Biochemist: Which surface of the RNA-binding protein KhpA does this nanobody cover? These are the starting sequences.

Target: MLEEALEHLVKGIVDNPDDVQVASRNLRRGRVLEVRVHPDDLGKVIGRNGRTARALRTVVGAIGGRGVRVDLVDVDHVR

Nanobody: QVQLQESGGGLVQAGGSLRVSCAASGRISDDYAMAWFRQAPGKEREFLAAMLDEYMALYGDSVRGRFTISRDYAKNSVDLQLDGLRPEDTAVYYCAAGRLSTDVRNPEDSTYWGQGTQVTVSS

Predicted structure:
Amino acid sequence: MLEEALEHLVKGIVDNPDDVQVASRNLRRGRVLEVRVHPDDLGKVIGRNGRTARALRTVVGAIGGRGVRVDLVDVDHVR
Amino acid sequence: QVQLQESGGGLVQAGGSLRVSCAASGRISDDYAMAWFRQAPGKEREFLAAMLDEYMALYGDSVRGRFTISRDYAKNSVDLQLDGLRPEDTAVYYCAAGRLSTDVRNPEDSTYWGQGTQVTVSS
């Protein structure tokens, strides 16, 4: 449910929606949503000055509660 | 001027764990992300993880599932939990802070750097 909602939102933001993956893990301290996106789309998910990331976190917090964390995974980041 | 200081490095056997911590000596504004990098001898600095905000983190794929970034409010630090350590994880681990308006994964965009803490993993 929450994973599907976050996946839908992220697919609406990025240029490569087919590369979007969301997985849920349950830890002692709460639930973690792991989000993988195309490396070229990480900037879109974060947004200018972090605005998009904050909006996504706010929606996740409203639906899933304060114990939910979101982890973004950089798949092919090489510098 | 903000100063970053790492702690928690040391020698550990393969398969072991360490927790490294990064304390800031001043206030870092909300438009910065705290991040961890590492540099092995003869290699370029490698991005490991960043705290984008209180509940959102970014990880490099090479350390996904083994390393965990978190904030410790009691110590006012950003910590990196290193699990499942291997000899190839031997490196100097650096704390950094960079603006969210830049690419936080790029070490050239970081504004503040710590001095580093050595992590050595024996076989």

Structural biologist: It covers the edge of a beta strand, the neighbouring helices and a glycine-rich loop. Numbering runs sequentially along each chain, without an antibody scheme. The binder's CDR2 pairs backbone to backbone with target Val70, Leu72 and Asp74, while CDR3 reaches target Leu42, Asn49 and His77. Binder Asp53 forms a salt bridge with target Arg57. All the structures and binding effects here are computed predictions, not laboratory measurements.

Biochemist: What does T102P do in CDR3?

Structural biologist: It brings a large predicted gain and is carried forward. Binder Thr102 has no steady contact, whereas proline packs against target Gly43 and Gly47. Binder Leu100 also shifts from target Asn49 to Gly50. Glycines leave backbone exposed, so a compact ring can probably lie close against them, and proline may also stiffen the binder's loop.

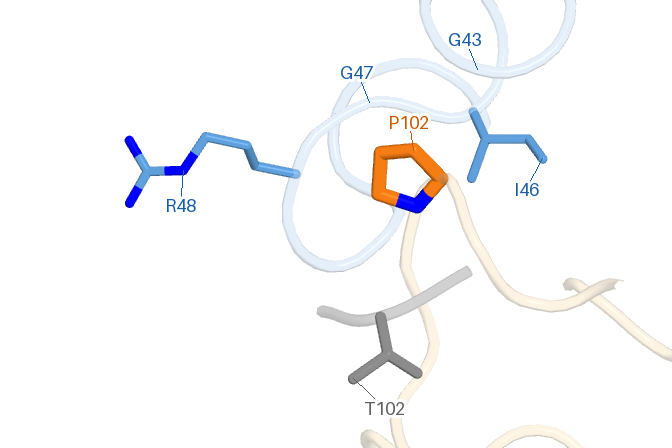
T102P with the old binder laid onto the new pose, showing the old side chain in gray, the new in orange, and target Gly43, Ile46, Gly47 and Arg48 in blue. In every panel, a dashed line is a polar contact in that particular model; a bond that most other predictions lack is treated as absent in the text.

Biochemist: And L52V, in CDR2?

Structural biologist: The modelled interface deteriorates, so leucine stays. Binder Leu52 only grazes target Ile46, Arg54 and Leu72, and valine grazes Ala53 and Arg54. The shorter side chain seems to lose its reach to the hydrophobic Ile46 and Leu72, though such faint contacts explain little.

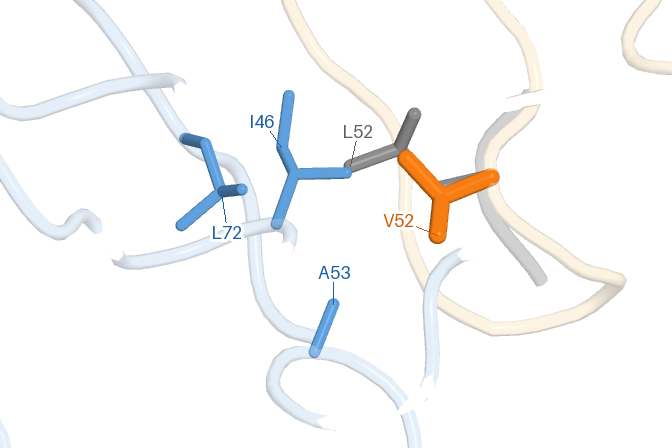
L52V beside target Ile46, Ala53 and Leu72.

Biochemist: How does L58Y fare?

Structural biologist: Its predicted effect is negative. Like binder Leu58, tyrosine packs against target Leu42 and Leu72, and it adds a hydrogen bond to Asp74. However, binder Asp61 loses contact with target Val75, and binder Pro102 with target Gly47. The larger ring may nudge the rest of the interface out of place.

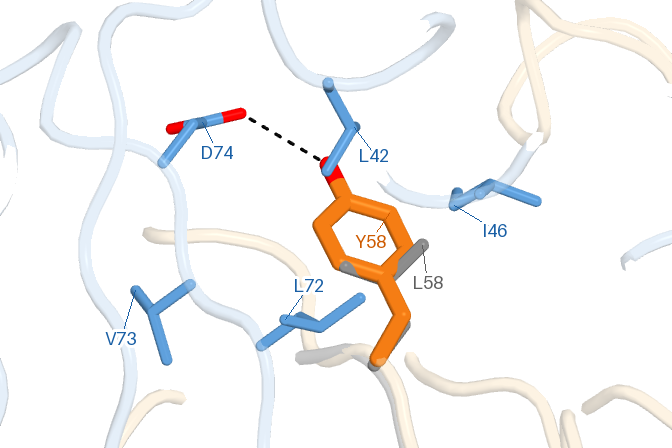
L58Y among target Leu42, Ile46, Leu72, Val73 and Asp74.

Biochemist: What about Y55A/M56T?

Structural biologist: That candidate is less likely to bind, by the model. Binder Ala55 keeps tyrosine's backbone pairing with target Val70 and still touches Arg57 and Arg69, presumably with less surface. At binder position 56, methionine packs on target Ala53 and Val70, threonine on Val70 and Leu72. Both side chains shrink, and the blame cannot be divided.

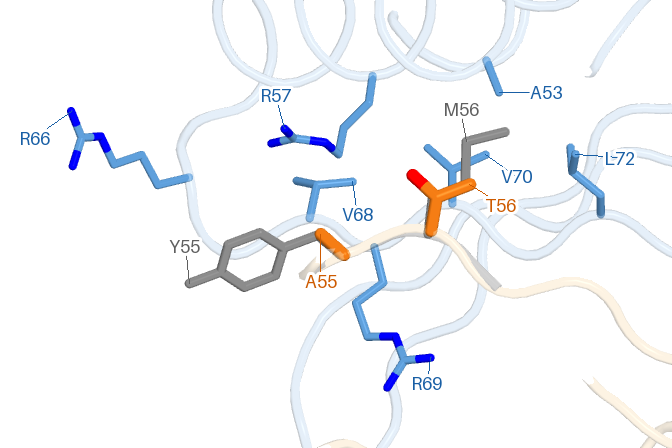
Y55A/M56T with target Ala53, Arg57, Arg66, Val68, Arg69, Val70 and Leu72.

Biochemist: Further along CDR2, what comes of Y59L?

Structural biologist: The modelled interface improves, making this the best design so far. Leucine, like binder Tyr59, packs on target Asp71 and pairs through its backbone with Leu72 and Asp74. Elsewhere, binder Ile69 regains a backbone hydrogen bond to target Arg69, which binder Tyr55 stops touching. A smaller aliphatic side chain may let the strands settle together more comfortably.

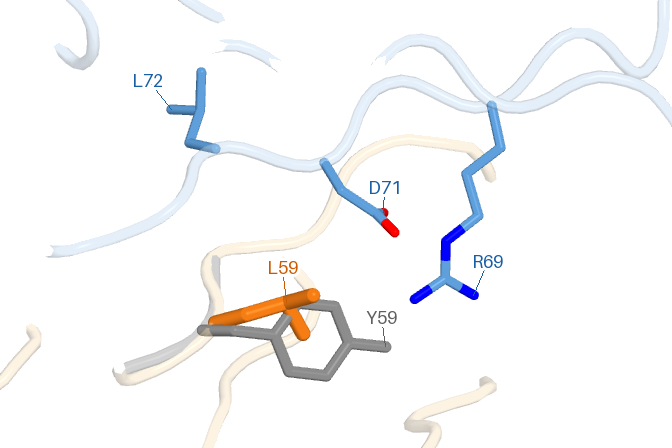
Y59L next to target Arg69, Asp71 and Leu72.

Biochemist: And A57K, in the same strand?

Structural biologist: That gives a predicted loss. Binder Ala57 pairs through its backbone with target Val70 and Leu72. Lysine preserves this and adds packing on Asp71, but forms no salt bridge, and binder Ile69 loses its bond to target Arg69. A long, positive side chain may sit poorly near that arginine.

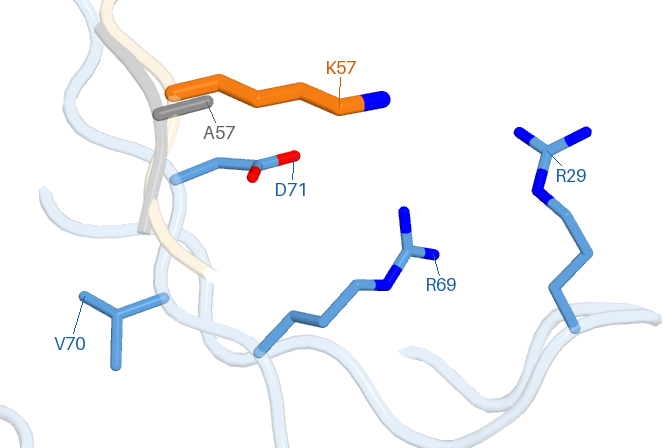
A57K with target Arg29, Arg69, Val70 and Asp71.

Biochemist: What happens with L52Y/P102L?

Structural biologist: The modelled interface deteriorates sharply. Binder Tyr52 packs on target Ile46, which leucine only brushes. But binder Leu102 has no steady contact where proline meets target Gly43 and Gly47, and binder Leu100 leaves target Gly50. Losing proline is a plausible cause, though tyrosine may contribute.

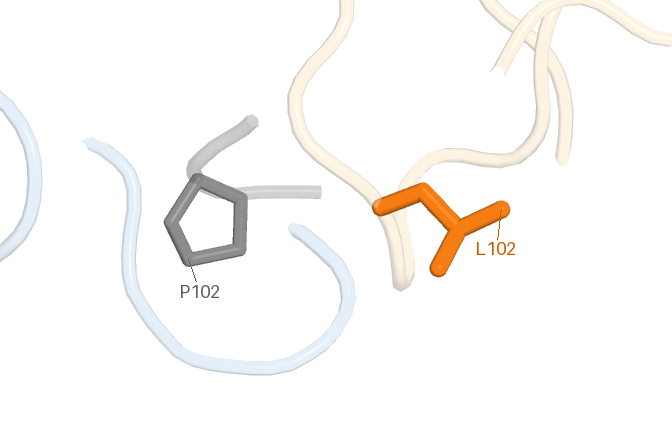
P102L with the old binder laid onto the new pose and no target residue close enough to draw.

Biochemist: What if P102T alone restores the original residue?

Structural biologist: The predicted effect is negative. Binder Thr102 loses proline's packing on target Gly43 and Gly47, and binder Leu100 again leaves target Gly50. This isolates the proline, which appears to seat its neighbour as well as itself.

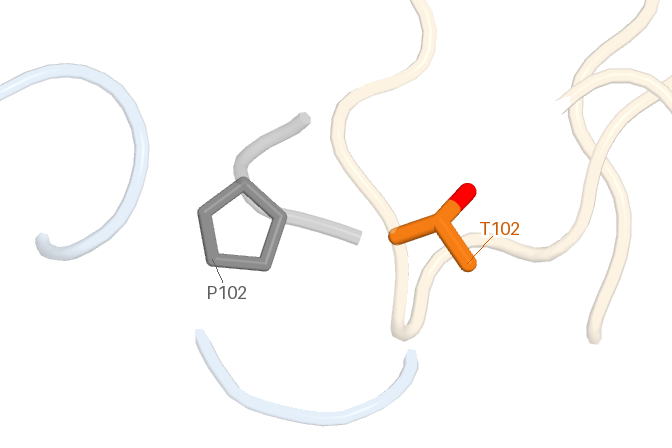
P102T with the old binder laid onto the new pose and no target residue within drawing range.

Biochemist: How does L59F compare with the best design so far?

Structural biologist: It is less likely to bind, by the model. Binder Phe59 keeps leucine's packing on target Asp71 and the same backbone pairing, so its contacts do not explain the result. Since tyrosine also trails leucine, ring size or shape seems a likelier problem than tyrosine's hydroxyl.

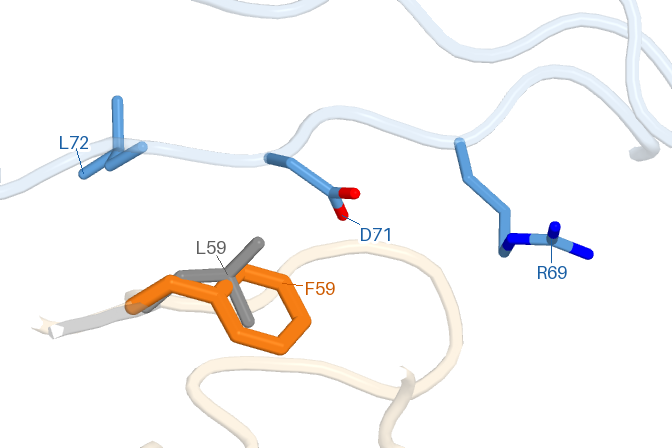
L59F beside target Arg69, Asp71 and Leu72.

Biochemist: Back in CDR3, what does L100K do?

Structural biologist: The predicted effect is about neutral, and leucine is retained. In this comparison binder Leu100 packs on target Ile46 and Gly50, and lysine on Asn49 and Gly50. Binder Leu52 picks up target Ile46, while binder Pro102 loses target Gly47. These and other rearrangements appear to cancel out.

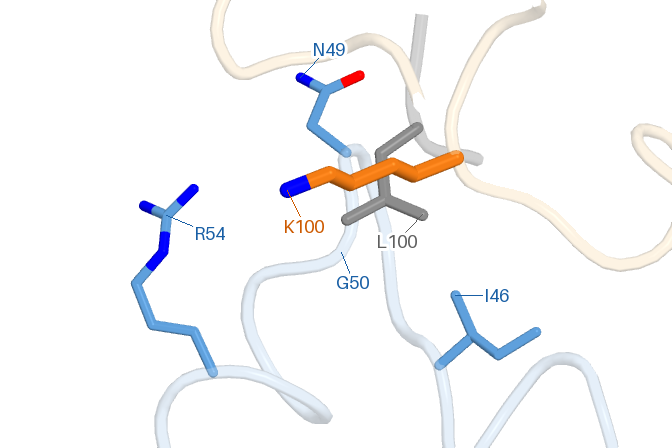
L100K with target Ile46, Asn49, Gly50 and Arg54.

Biochemist: And D53W/V104R?

Structural biologist: Together they give a predicted loss. Binder Trp53 trades aspartate's salt bridge with target Arg57 for packing on Gly50, Ala53 and Arg54. Binder Val104 just brushes target Ile46, whereas arginine packs on Leu42 and forms a salt bridge with Asp74. The original charge pair may be worth more than the additions, but neither substitution is seen alone.

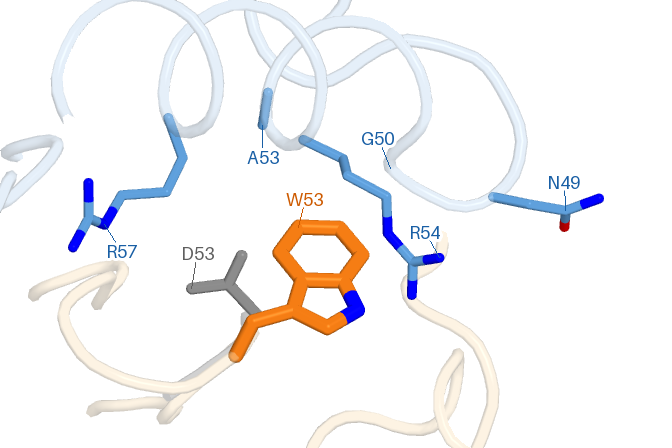
D53W against target Asn49, Gly50, Ala53, Arg54 and Arg57.

Biochemist: Where does Y55W/P102N land?

Structural biologist: It is much less likely to bind, by the model. Binder Trp55 repeats tyrosine's packing on target Arg57 and backbone pairing with Val70. Binder Asn102 makes no steady contact, giving up target Gly43 and Gly47. That resembles the other proline replacements, although a cost from tryptophan cannot be excluded.

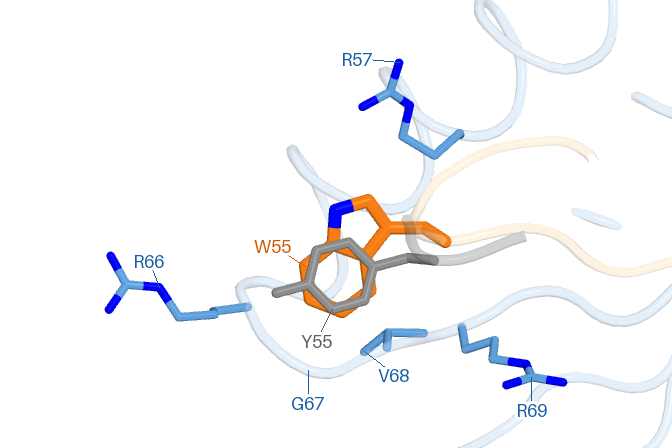
Y55W near target Arg57, Arg66, Gly67, Val68 and Arg69.

Biochemist: What about removing a side chain with L59G?

Structural biologist: The modelled interface deteriorates. Binder Gly59 still pairs with target Leu72 and Asp74, but leucine's packing on Asp71 disappears, and glycine may loosen the strand. With both aromatic residues also behind leucine, a medium-sized side chain seems to fit best.

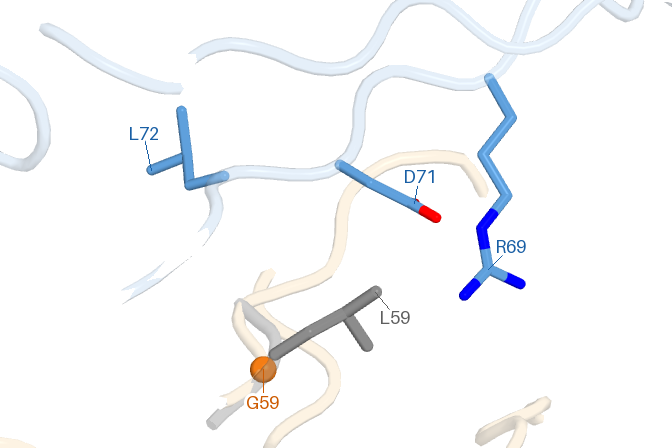
L59G alongside target Arg69, Asp71 and Leu72.

Biochemist: What does D30R/M56T, spanning CDR1 and CDR2, do?

Structural biologist: It yields a predicted gain and becomes the best design so far. Binder Asp30 has a backbone hydrogen bond to target Arg54; arginine has no steady contact, but binder Asp31 now forms a salt bridge with Arg54. Binder Met56 packs on target Ala53, Arg57, Val70 and Leu72, whereas threonine keeps Val70 and hydrogen-bonds to Arg57. Binder Asp61 gains a hydrogen bond to target His77, though binder Arg105 loses its salt bridge with target Asp74. The new polar contacts may account for the gain, but neither substitution earns the credit alone, and M56T also appears in a losing pair.

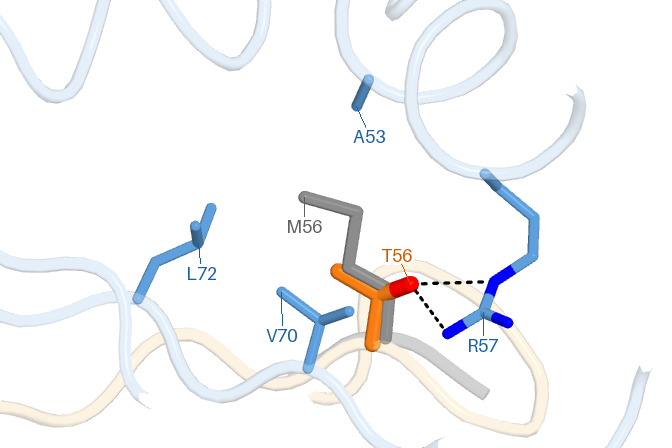
M56T with target Ala53, Arg57, Val70 and Leu72.

Biochemist: On that background, how does Y55R fare?

Structural biologist: It causes a large predicted loss. Binder Tyr55 now packs on target Gly67 and has a backbone hydrogen bond to Arg57. Arginine keeps the pairing with Val70 but turns to Arg66, packing on it and bonding to its backbone, while binder Thr56 loses target Val70. Another positive charge probably suits this arginine-rich patch badly.

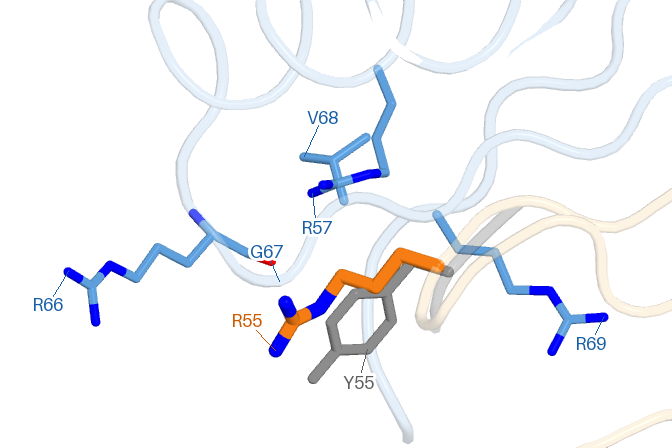
Y55R amid target Arg57, Arg66, Gly67, Val68 and Arg69.

Biochemist: And S101R, in CDR3?

Structural biologist: The predicted effect is strongly negative. Binder Ser101 lightly touches target Ile46 and Gly47, and arginine only Ile46. Farther away, binder Leu59 loses target Val73 and binder Asp61 loses its hydrogen bond to target His77. The local contacts hardly explain so large a change; perhaps the bulk or charge shifts the pose.

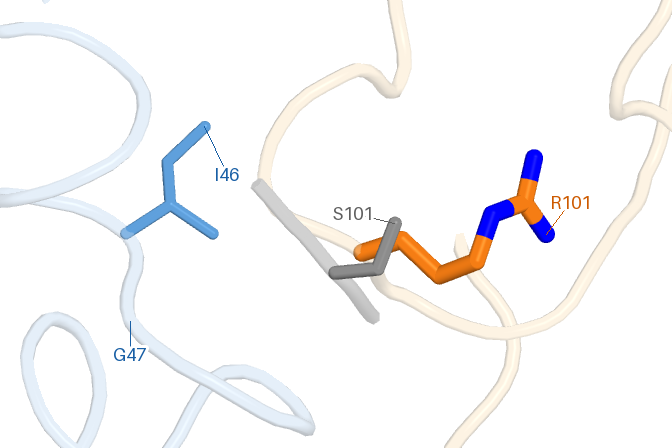
S101R by target Ile46 and Gly47.

Biochemist: What happens when they are combined as Y55R/S101R?

Structural biologist: Again the modelled interface deteriorates greatly. Binder Arg55 gives up tyrosine's contact with target Gly67, packs on Arg66 and Arg69, and lies close to the like-charged Arg57, which supports repulsion as a cause. Binder Arg101 still only skims target Ile46. Neither substitution rescues the other.

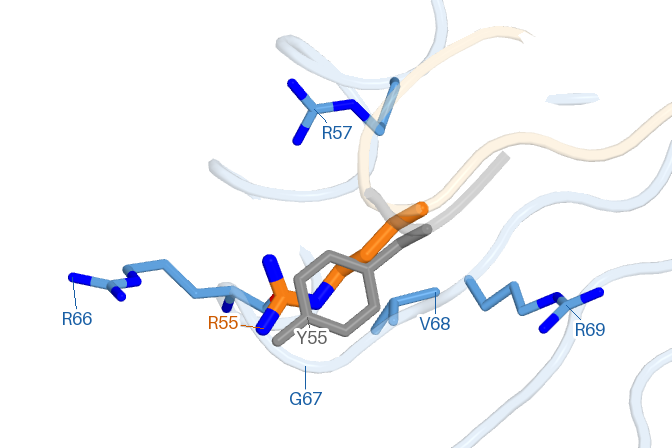
Y55R in the combined candidate, with target Arg57, Arg66, Gly67, Val68 and Arg69.

Biochemist: And A57I/L58E?

Structural biologist: That is a large predicted loss, and the model cannot place the binder with confidence, so the new contacts are unknown. Beforehand, binder Ala57 pairs with target Val70 and Leu72, and binder Leu58 packs on target Leu42 and Leu72. Glutamate would put a charge against those leucines and isoleucine might crowd the strand, but either explanation is inference.

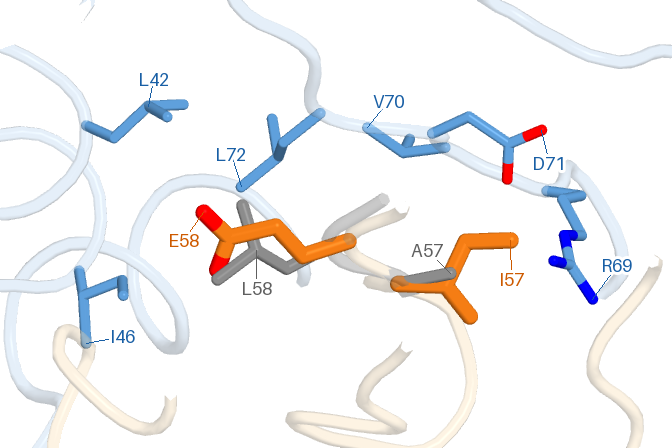
A57I/L58E laid onto the earlier design's pose, with target Leu42, Ile46, Arg69, Val70, Asp71 and Leu72.

Biochemist: Which design is best overall?

Structural biologist: The one carrying D30R/M56T/Y59L/T102P. It shows a large predicted gain over the start, with moderate confidence in the modelled interface.

Final nanobody: QVQLQESGGGLVQAGGSLRVSCAASGRISRDYAMAWFRQAPGKEREFLAAMLDEYTALLGDSVRGRFTISRDYAKNSVDLQLDGLRPEDTAVYYCAAGRLSPDVRNPEDSTYWGQGTQVTVSS

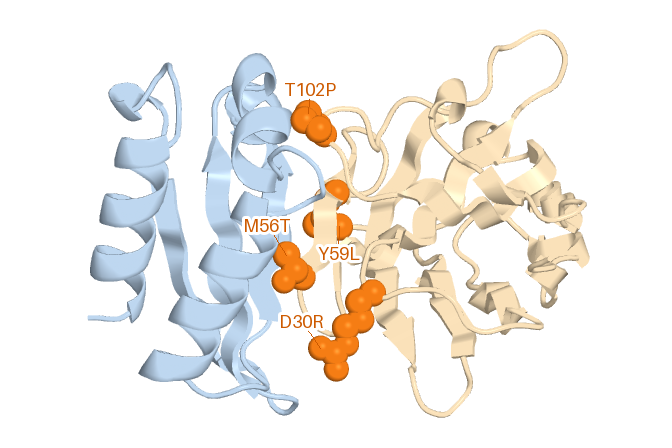
The whole final complex, with the target pale blue, the binder pale orange and the side chains that differ from the start as orange spheres.

Biochemist: So what does this target want from a binder?

Structural biologist: The predictions favor a CDR2 strand paired with target Val70 and Leu72. Along the binder, they favor small Ala57, Leu58 against target Leu42 and Leu72, and medium-sized, aliphatic Leu59 over target Asp71, with Leu52 near target Ile46. In CDR3, the clearest preference is for Pro102 against target Gly43 and Gly47, while position 100 accepts leucine or lysine.

The target's Arg54 and Arg57 appear to suit acidic or polar partners, here binder Asp31, Asp53 and Thr56, with Thr56 supported only in combination with Arg30. The framework adds binder Arg64 against target Glu34 and binder Asp61 against target His77, though no candidate alters those positions.

On the binder, the predictions argue against arginine at 55 or 101, lysine at 57, valine at 52, tyrosine at 58, an aromatic residue or glycine at 59, the A57I/L58E pair, and giving up Pro102. They favor side chains that preserve the fit of strand and loop over those that merely add a local contact.